Researcher: The surface in question is a stretch of strands and neighbouring loops on a bacterial DUF3757 domain-containing protein, covered by a helical minibinder of 66 residues.

The target sequence is: MKLSSFFLLPAMLIATAASASPLKQSDPVQMSCPTPESISYANHIYTAPVTLPGWEGSWNSQPHRQQNVERFVSSLYFAKEGVKEGVLVNCTYELANGNEIDLAYSRKGEEDTLSNLIVTIEGNANWTPESLSTTERFYDCDSSADTCWFKAIKTVYQ

The starting binder is: MSIKELARKLMQELLEEFEGDEEFQEFAREKFEEFLEKHKFESPVELLPAMWAFQRELLREFEEEQ

Predicted starting complex, target first:
């Protein structure tokens, strides 16, 4: 029995294969911007947790002086022409003084080095294009945090 | 919107939060122009991580000079 347990050690290729087979693009998970009520402020940063399995992390702002977060304003998406996946650029909120902040997603442990969240907005008619550009296109959604859902696919680094 | 316009939009939102702080405004604009001259971005994939790092370093540097 103990040698069968150590059988996995000689098969480090098995463990490596399991580690080398991360989530595929065929496993999109529905996400949305955080609700205003879930946003807290500490250390000059607005933050909202993400506890979704496989996507643990947080939405974070740039450094900012504290104001009360009043409401969700919109979310911004970018994709090149003909590409069904794009970048979830940010989620924007209005502060008590009328100014806005943007939150962006980071995986747990990566809050200091922003990765790009790649998503699809297909199937959500609340997303509308900002322009009619034929090469590059920004879309926004300004209905509510939960109705501006998208499906998360992966994170990519520069 | 262009990639440079996105960069300016993100920076303007930070500057608006510090409205009335003329010292920060002058510091930030100077550093942002240097940042834009140093980098040429072709997409948000390149821009967003760089802007994130830039803005955090900007605030850290300003606080140290206070």
């Amino acid at each position: 029995m103990k040698l069968s347990s150590f059988f996995l050690l000689p098969a480090m290729l098995i463990a490596t294969a399991a580690s080398a087979s991360p989530l595929k693009q065929s496993d999109p998970v529905q996400m949305s911007c955080p609700t205003p009520e879930s946003i807290s402020y500490a250390n000059h940063i607005y933050t909202a947790p993400v506890t979704l399995p496989g996507w643990e992390g947080s939405w974070n702002s740039q450094p900012h002086r504290q104001q009360n977060v009043e409401r969700f304003v919109s979310s911004l998406y970018f994709a090149k022409e003909g590409v069904k996946e794009g970048v979830l650029v940010n989620c924007t909120y209005e502060l008590a003084n009328g100014n806005e902040i943007d939150l962006a997603y980071s995986r747990k442990g990566e809050e200091d080095t922003l990765s790009n969240l790649i998503v699809t907005i297909e199937g959500n008619a609340n997303w509308t294009p900002e322009s009619l550009s034929t090469t590059e296109r920004f879309y926004d959604c300004d209905s509510s945090a939960d109705t501006c859902w998208f499906k998360a696919i992966k994170t990519v680094y520069q | 919107m262009s990639i440079k316009e996105l960069a300016r939009k993100l920076m303007q939102e930070l500057l608006e939060e510090f409205e009335g702080d003329e010292e920060f405004q002058e510091f930030a604009r100077e550093k942002f122009e240097e940042f834009l001259e140093k980098h040429k971005f072709e997409s948000p994939v390149e821009l967003l991580p760089a802007m994130w790092a830039f803005q955090r370093e900007l605030l850290r540097e300003f606080e140290e000079e206070q």

Modeller: All structures and effects here come from computation, not experiment. The binder's first and third helices form most of the interface. Each candidate carries one swap and is compared with the baseline, the best design so far.

Researcher: How does L36->M, in the binder's second helix, affect affinity?

Modeller: Predicted affinity decreases. L36 has no steady contact with the target, yet methionine leaves the binder's placement uncertain. The contacts don't explain this.

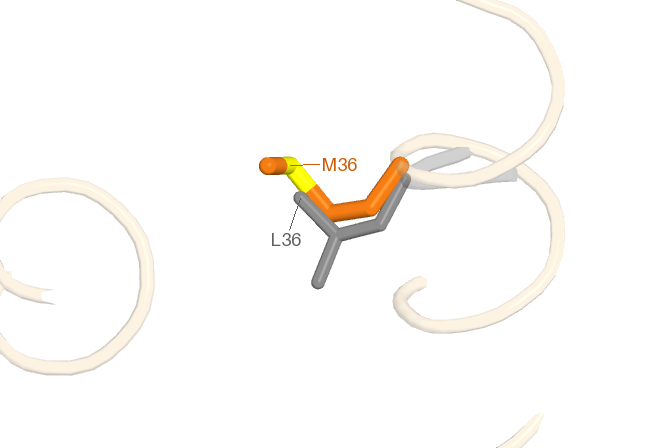
L36->M on the earlier pose, with no target residue near enough to draw; close-ups show old side chains gray, new ones orange and target residues blue. The close-ups each come from a single predicted structure, whose polar contacts are dashed; the description keeps to bonds found in a majority of the models.

Researcher: Is D21->Q, in a binder loop, worth synthesizing for tighter binding?

Modeller: Probably not; predicted binding looks unchanged. Neutral glutamine gives up the salt bridge to target R65, and hydrogen bonds elsewhere go too, while binder L6 gains contact with target V89. The bridge seems dispensable.

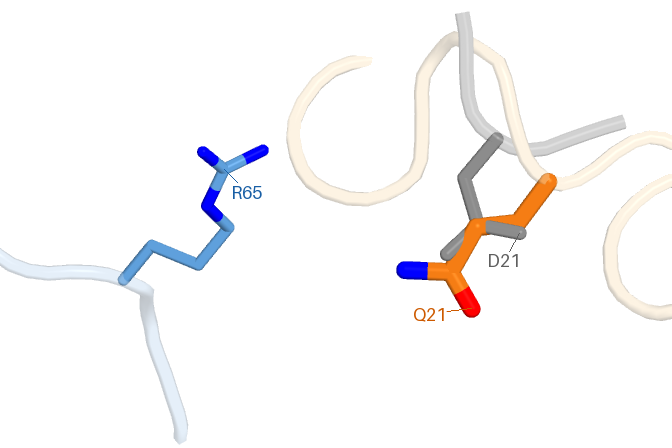
D21->Q with target R65.

Researcher: Would you expect M51->Q, in the third helix, to destabilise the complex?

Modeller: No, predicted stability stays about the same. Either side chain only grazes target Q62. Binder Q55 loses its hold on Q62 and L6 picks up target V89, with little net effect.

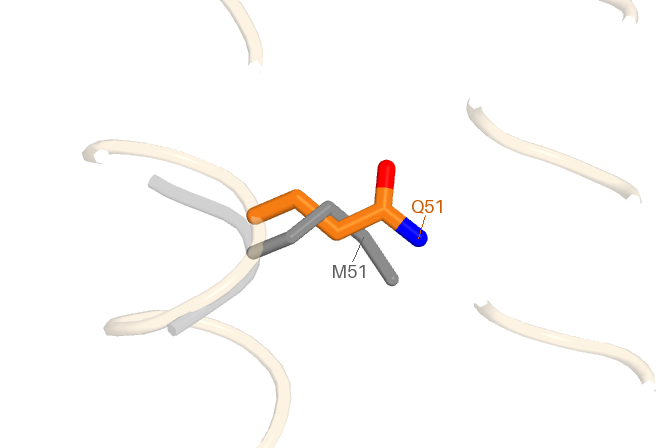
M51->Q, with no target residue near enough to draw.

Researcher: How does P49->Y, in the same helix, compare with the baseline?

Modeller: It probably underperforms by a wide margin. Proline nestles against target L114 and N116, whereas tyrosine yields no reliable binding arrangement. The bulky ring may not fit.

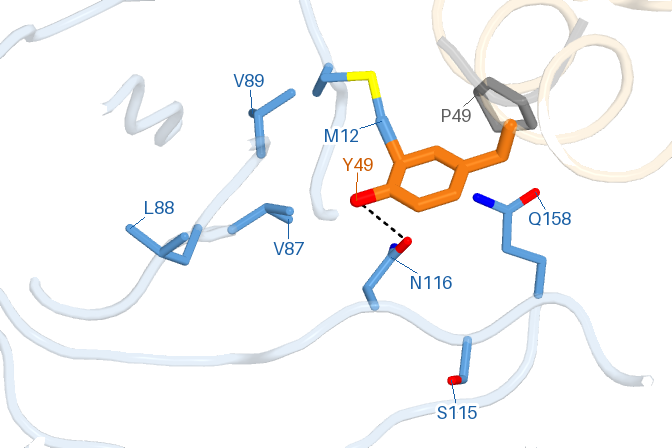
P49->Y with target V87, V89, S115 and N116.

Researcher: What does W52->Q, a turn further along, do to affinity?

Modeller: Affinity is predicted to fall. Tryptophan lies against target N60, S61, Q62, A104 and L114 and hydrogen-bonds to the backbone of E111. With glutamine the docking becomes doubtful, presumably because it cannot replace that broad aromatic surface.

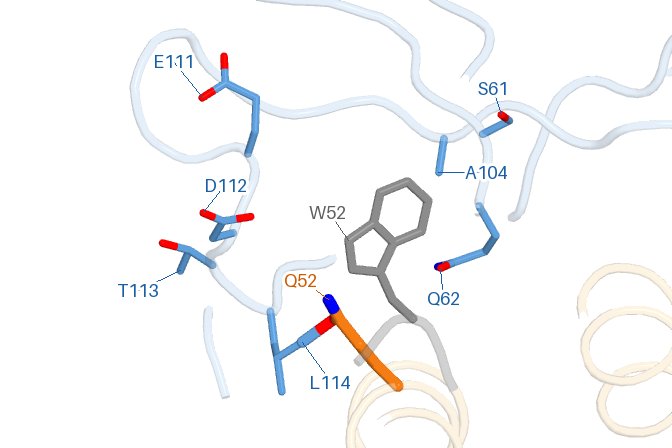
W52->Q with target S61, Q62, A104, E111 and L114.

Researcher: Is E17->H, in the first helix, worth making?

Modeller: Yes, it is predicted to bind better and becomes the baseline. Glutamate hydrogen-bonds to target H64 and N99. Histidine keeps the H64 bond, rests against both residues and bonds to the backbone of target E100, while binder P44 reaches target F138. Shedding a negative charge near acidic E100 may also help.

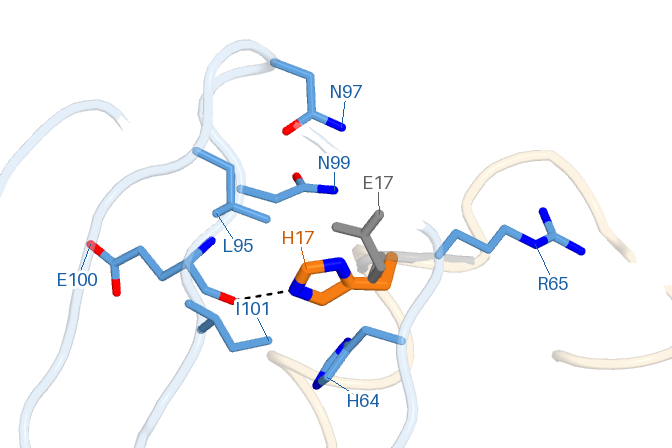
E17->H with target H64, N99 and E100.

Researcher: Would E46->L, early in the third helix, destabilise the complex?

Modeller: Yes, the predicted destabilisation is large. Glutamate only brushes target Q158, yet leucine leaves no trustworthy model of the complex. So faint a contact cannot account for that.

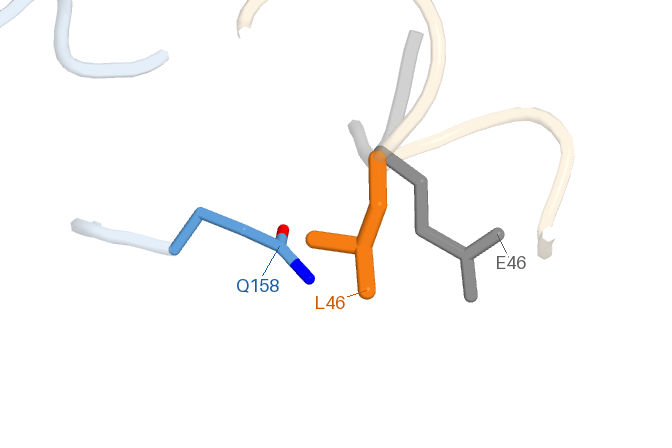
E46->L on the earlier pose, with target Q158.

Researcher: How does A53->N, mid-helix, measure up?

Modeller: It probably matches the baseline. Neither alanine nor asparagine steadily touches the target, so the added amide has no evident partner. Alanine stays.

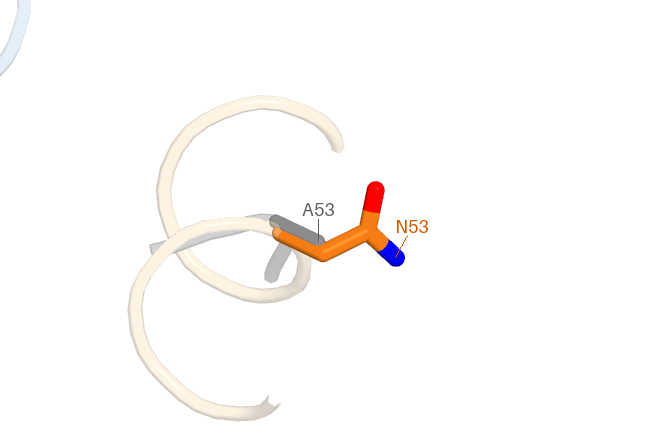
A53->N, with no target residue near enough to draw.

Researcher: What is the effect of R56->Q, later in that helix, on affinity?

Modeller: Modelled affinity decreases. Arginine hydrogen-bonds to target Q62 and the S61 backbone, and lies along Q62 and P63. Glutamine retains only the Q62 bond, suggesting that this loop favours arginine's reach and extra hydrogen-bond donors.

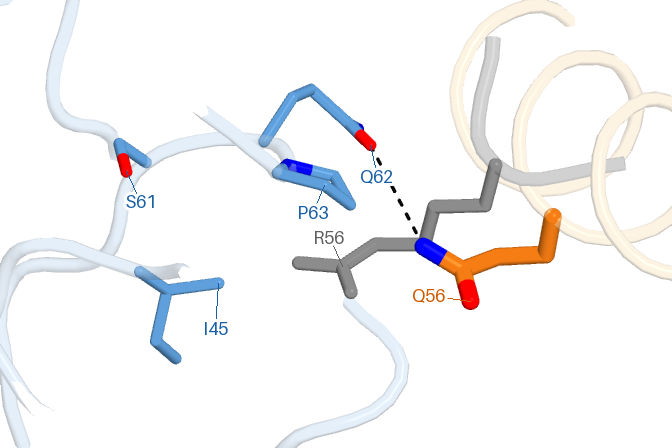
R56->Q with target S61, Q62 and P63.

Researcher: Is P44->I, at the start of the third helix, worth synthesizing?

Modeller: Yes, tighter binding is predicted, and this candidate is the new baseline. Isoleucine keeps proline's contacts with target F78 and F138 and adds V87, while binder W52 settles against target A104. A branched hydrocarbon plausibly covers this greasy patch more fully.

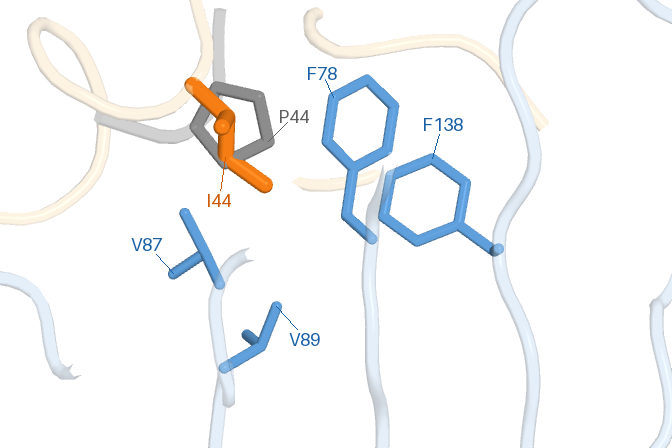
P44->I with target F78, V87, V89 and F138.

Researcher: Do you expect L48->R, a turn along, to destabilise the complex?

Modeller: Yes, it is likely destabilised severely. Leucine sits against target V89. Arginine keeps that contact, reaches L114 and hydrogen-bonds to N116 and the backbones of V89 and S115, but binder I44 loses target F138. The new bonds probably cannot repay burying a charge among nonpolar residues.

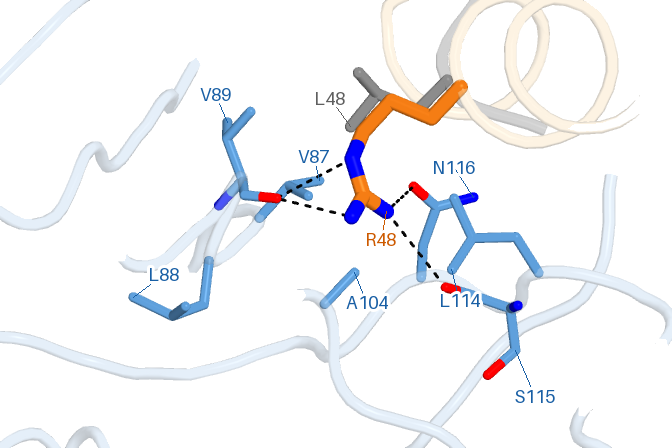
L48->R with target V89, L114, S115 and N116.

Researcher: How does nearby V45->N compare with the baseline?

Modeller: It probably falls far short. Valine leans on target N116 and hydrogen-bonds to it through the backbone; with asparagine, no dependable pose emerges. Asparagine could offer the same backbone bond, so valine's nonpolar side chain likely matters.

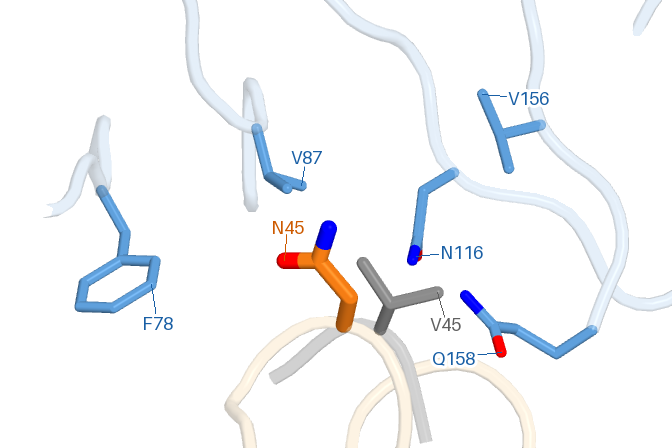
V45->N with target F78, V87, N116 and V156.

Researcher: Back in the first helix, how does L14->F affect affinity?

Modeller: Predicted affinity drops sharply. Leucine hardly meets target H64, and phenylalanine leaves the binding mode unresolved. The ring might crowd the binder's own core, though the contacts don't show a cause.

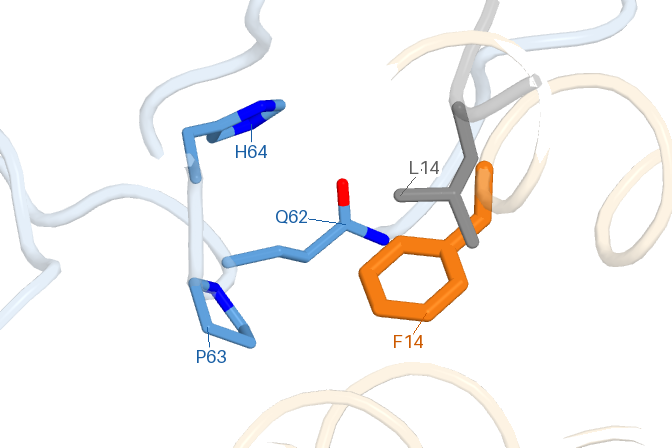
L14->F with target Q62, P63 and H64.

Researcher: Is F18->D, in the same helix, worth making?

Modeller: No, it probably binds far worse. Phenylalanine skims target R65, while aspartate finds no steady partner. The binder shifts: its H17 gains bonds to target E100 and D102, but its M1 leaves target F138. Perhaps the aromatic ring supports the binder's fold.

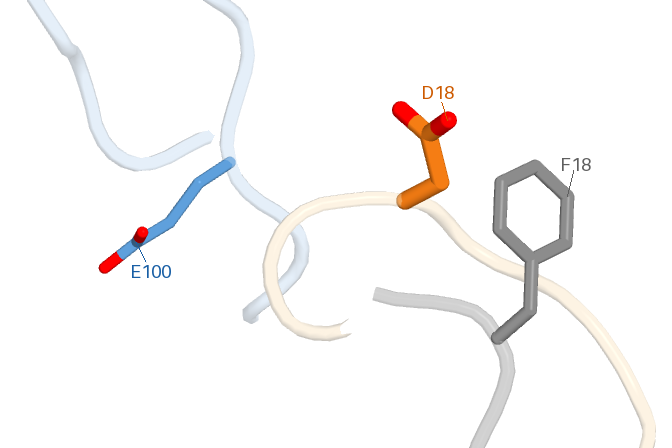
F18->D with target E100, the old binder laid onto the new pose.

Researcher: Would E46->D destabilise the complex?

Modeller: No, stability likely stays the same, so glutamate remains. Aspartate touches target Q158 just as lightly, and the loss of binder E16's backbone bond to target N99 appears to cost little. Given the leucine result, this position may need acidity or polarity more than length.

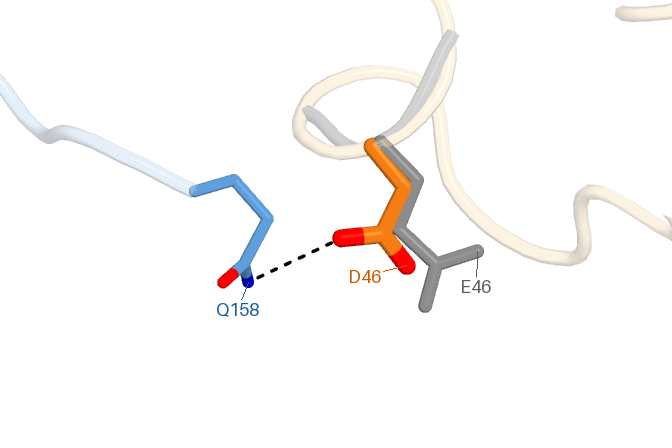
E46->D with target Q158.

Researcher: How does L10->V, in the first helix, fare against the baseline?

Modeller: It probably does much worse. Leucine makes only glancing contact with target N90 and D102, yet valine gives no credible docking. Shorter and less suited to helices, valine may weaken the binder itself.

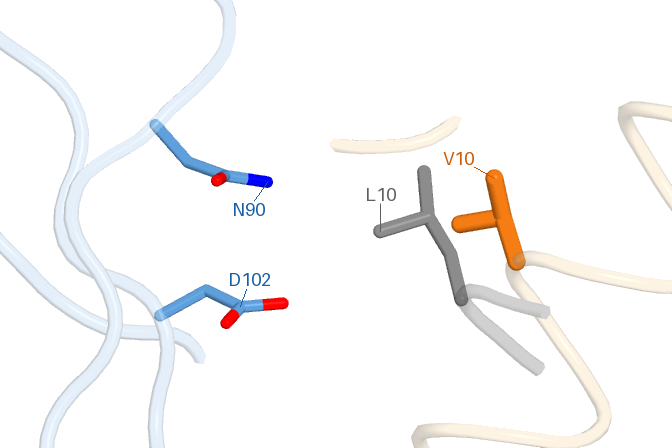
L10->V with target N90 and D102.

Researcher: What does P49->K do to affinity?

Modeller: A large decrease is predicted. Proline's fit against target N116 gives way to an uncertain complex. Lysine and tyrosine differ chemically but both outsize proline, suggesting limited room or a need for proline's rigidity.

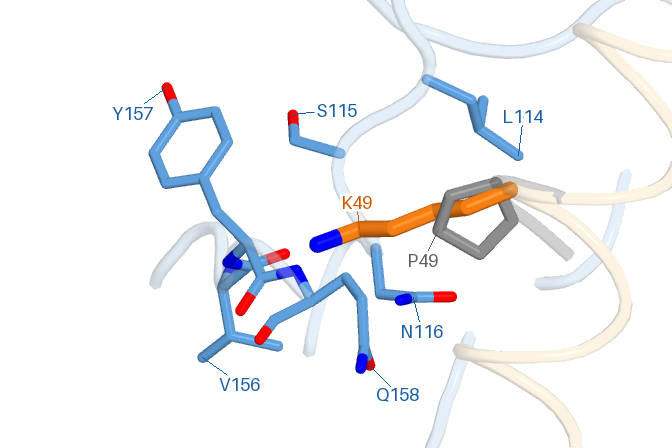
P49->K on the earlier pose, with target L114, N116 and Q158.

Researcher: Is E13->M, in the first helix, worth synthesizing?

Modeller: Yes, it likely binds more tightly and is kept. Glutamate sits near the like charges of target E100 and D102; methionine instead lies against L76 and F138. The binder shifts, its L6 reaching target F78 and its K9 touching F138 and forming a salt bridge with E130, while its H17 leaves target H64. Relieved repulsion and new nonpolar contact probably both contribute.

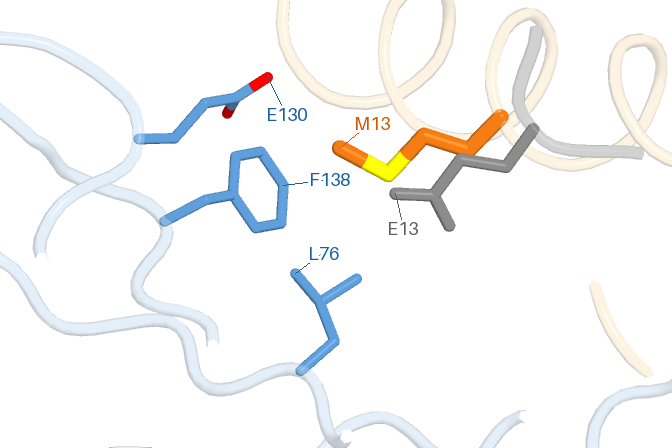
E13->M with target L76, E130 and F138, the old binder laid onto the new pose.

Researcher: Which design comes out best overall?

Modeller: The one combining E17->H, P44->I and E13->M. It is predicted to bind far better than the start, with a confidently modelled interface.

Its sequence is: MSIKELARKLMQMLLEHFEGDEEFQEFAREKFEEFLEKHKFESIVELLPAMWAFQRELLREFEEEQ

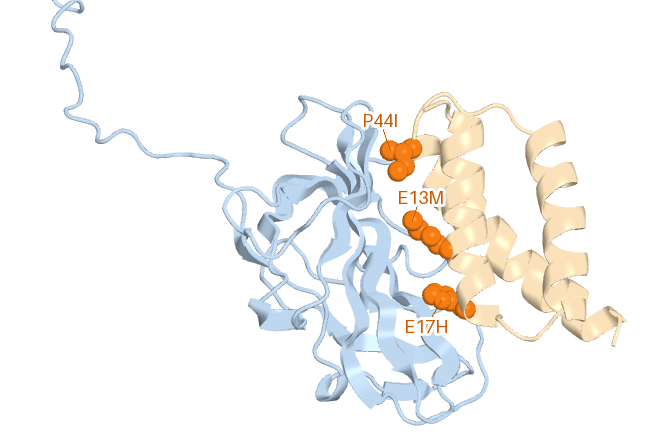
The final complex, with the target pale blue, the binder pale orange and the changed side chains as orange spheres.

Researcher: What does this target want from a binder?

Modeller: The predictions favour nonpolar cover for its strands. Binder L6, L10, M13 and I44 cover the patch formed by target L76, F78 and F138, and binder L48 meets V87, V89 and L114. Compact V45 and P49 fit against target N116.

At the loops, they favour a broad aromatic at binder position 52, spanning target Q62, A104 and L114, and arginine at 56, which finally bonds to Q62 and the D112 backbone. Near target E100 and D102, methionine at 13 and histidine at 17 are preferred to glutamate.

They argue against arginine at 48, long or bulky side chains at 49, amides at 45, 52 and 56, and leucine in place of the acid at 46. Binder L14, F18 and L36 also look best left alone, despite having little or no contact with the target.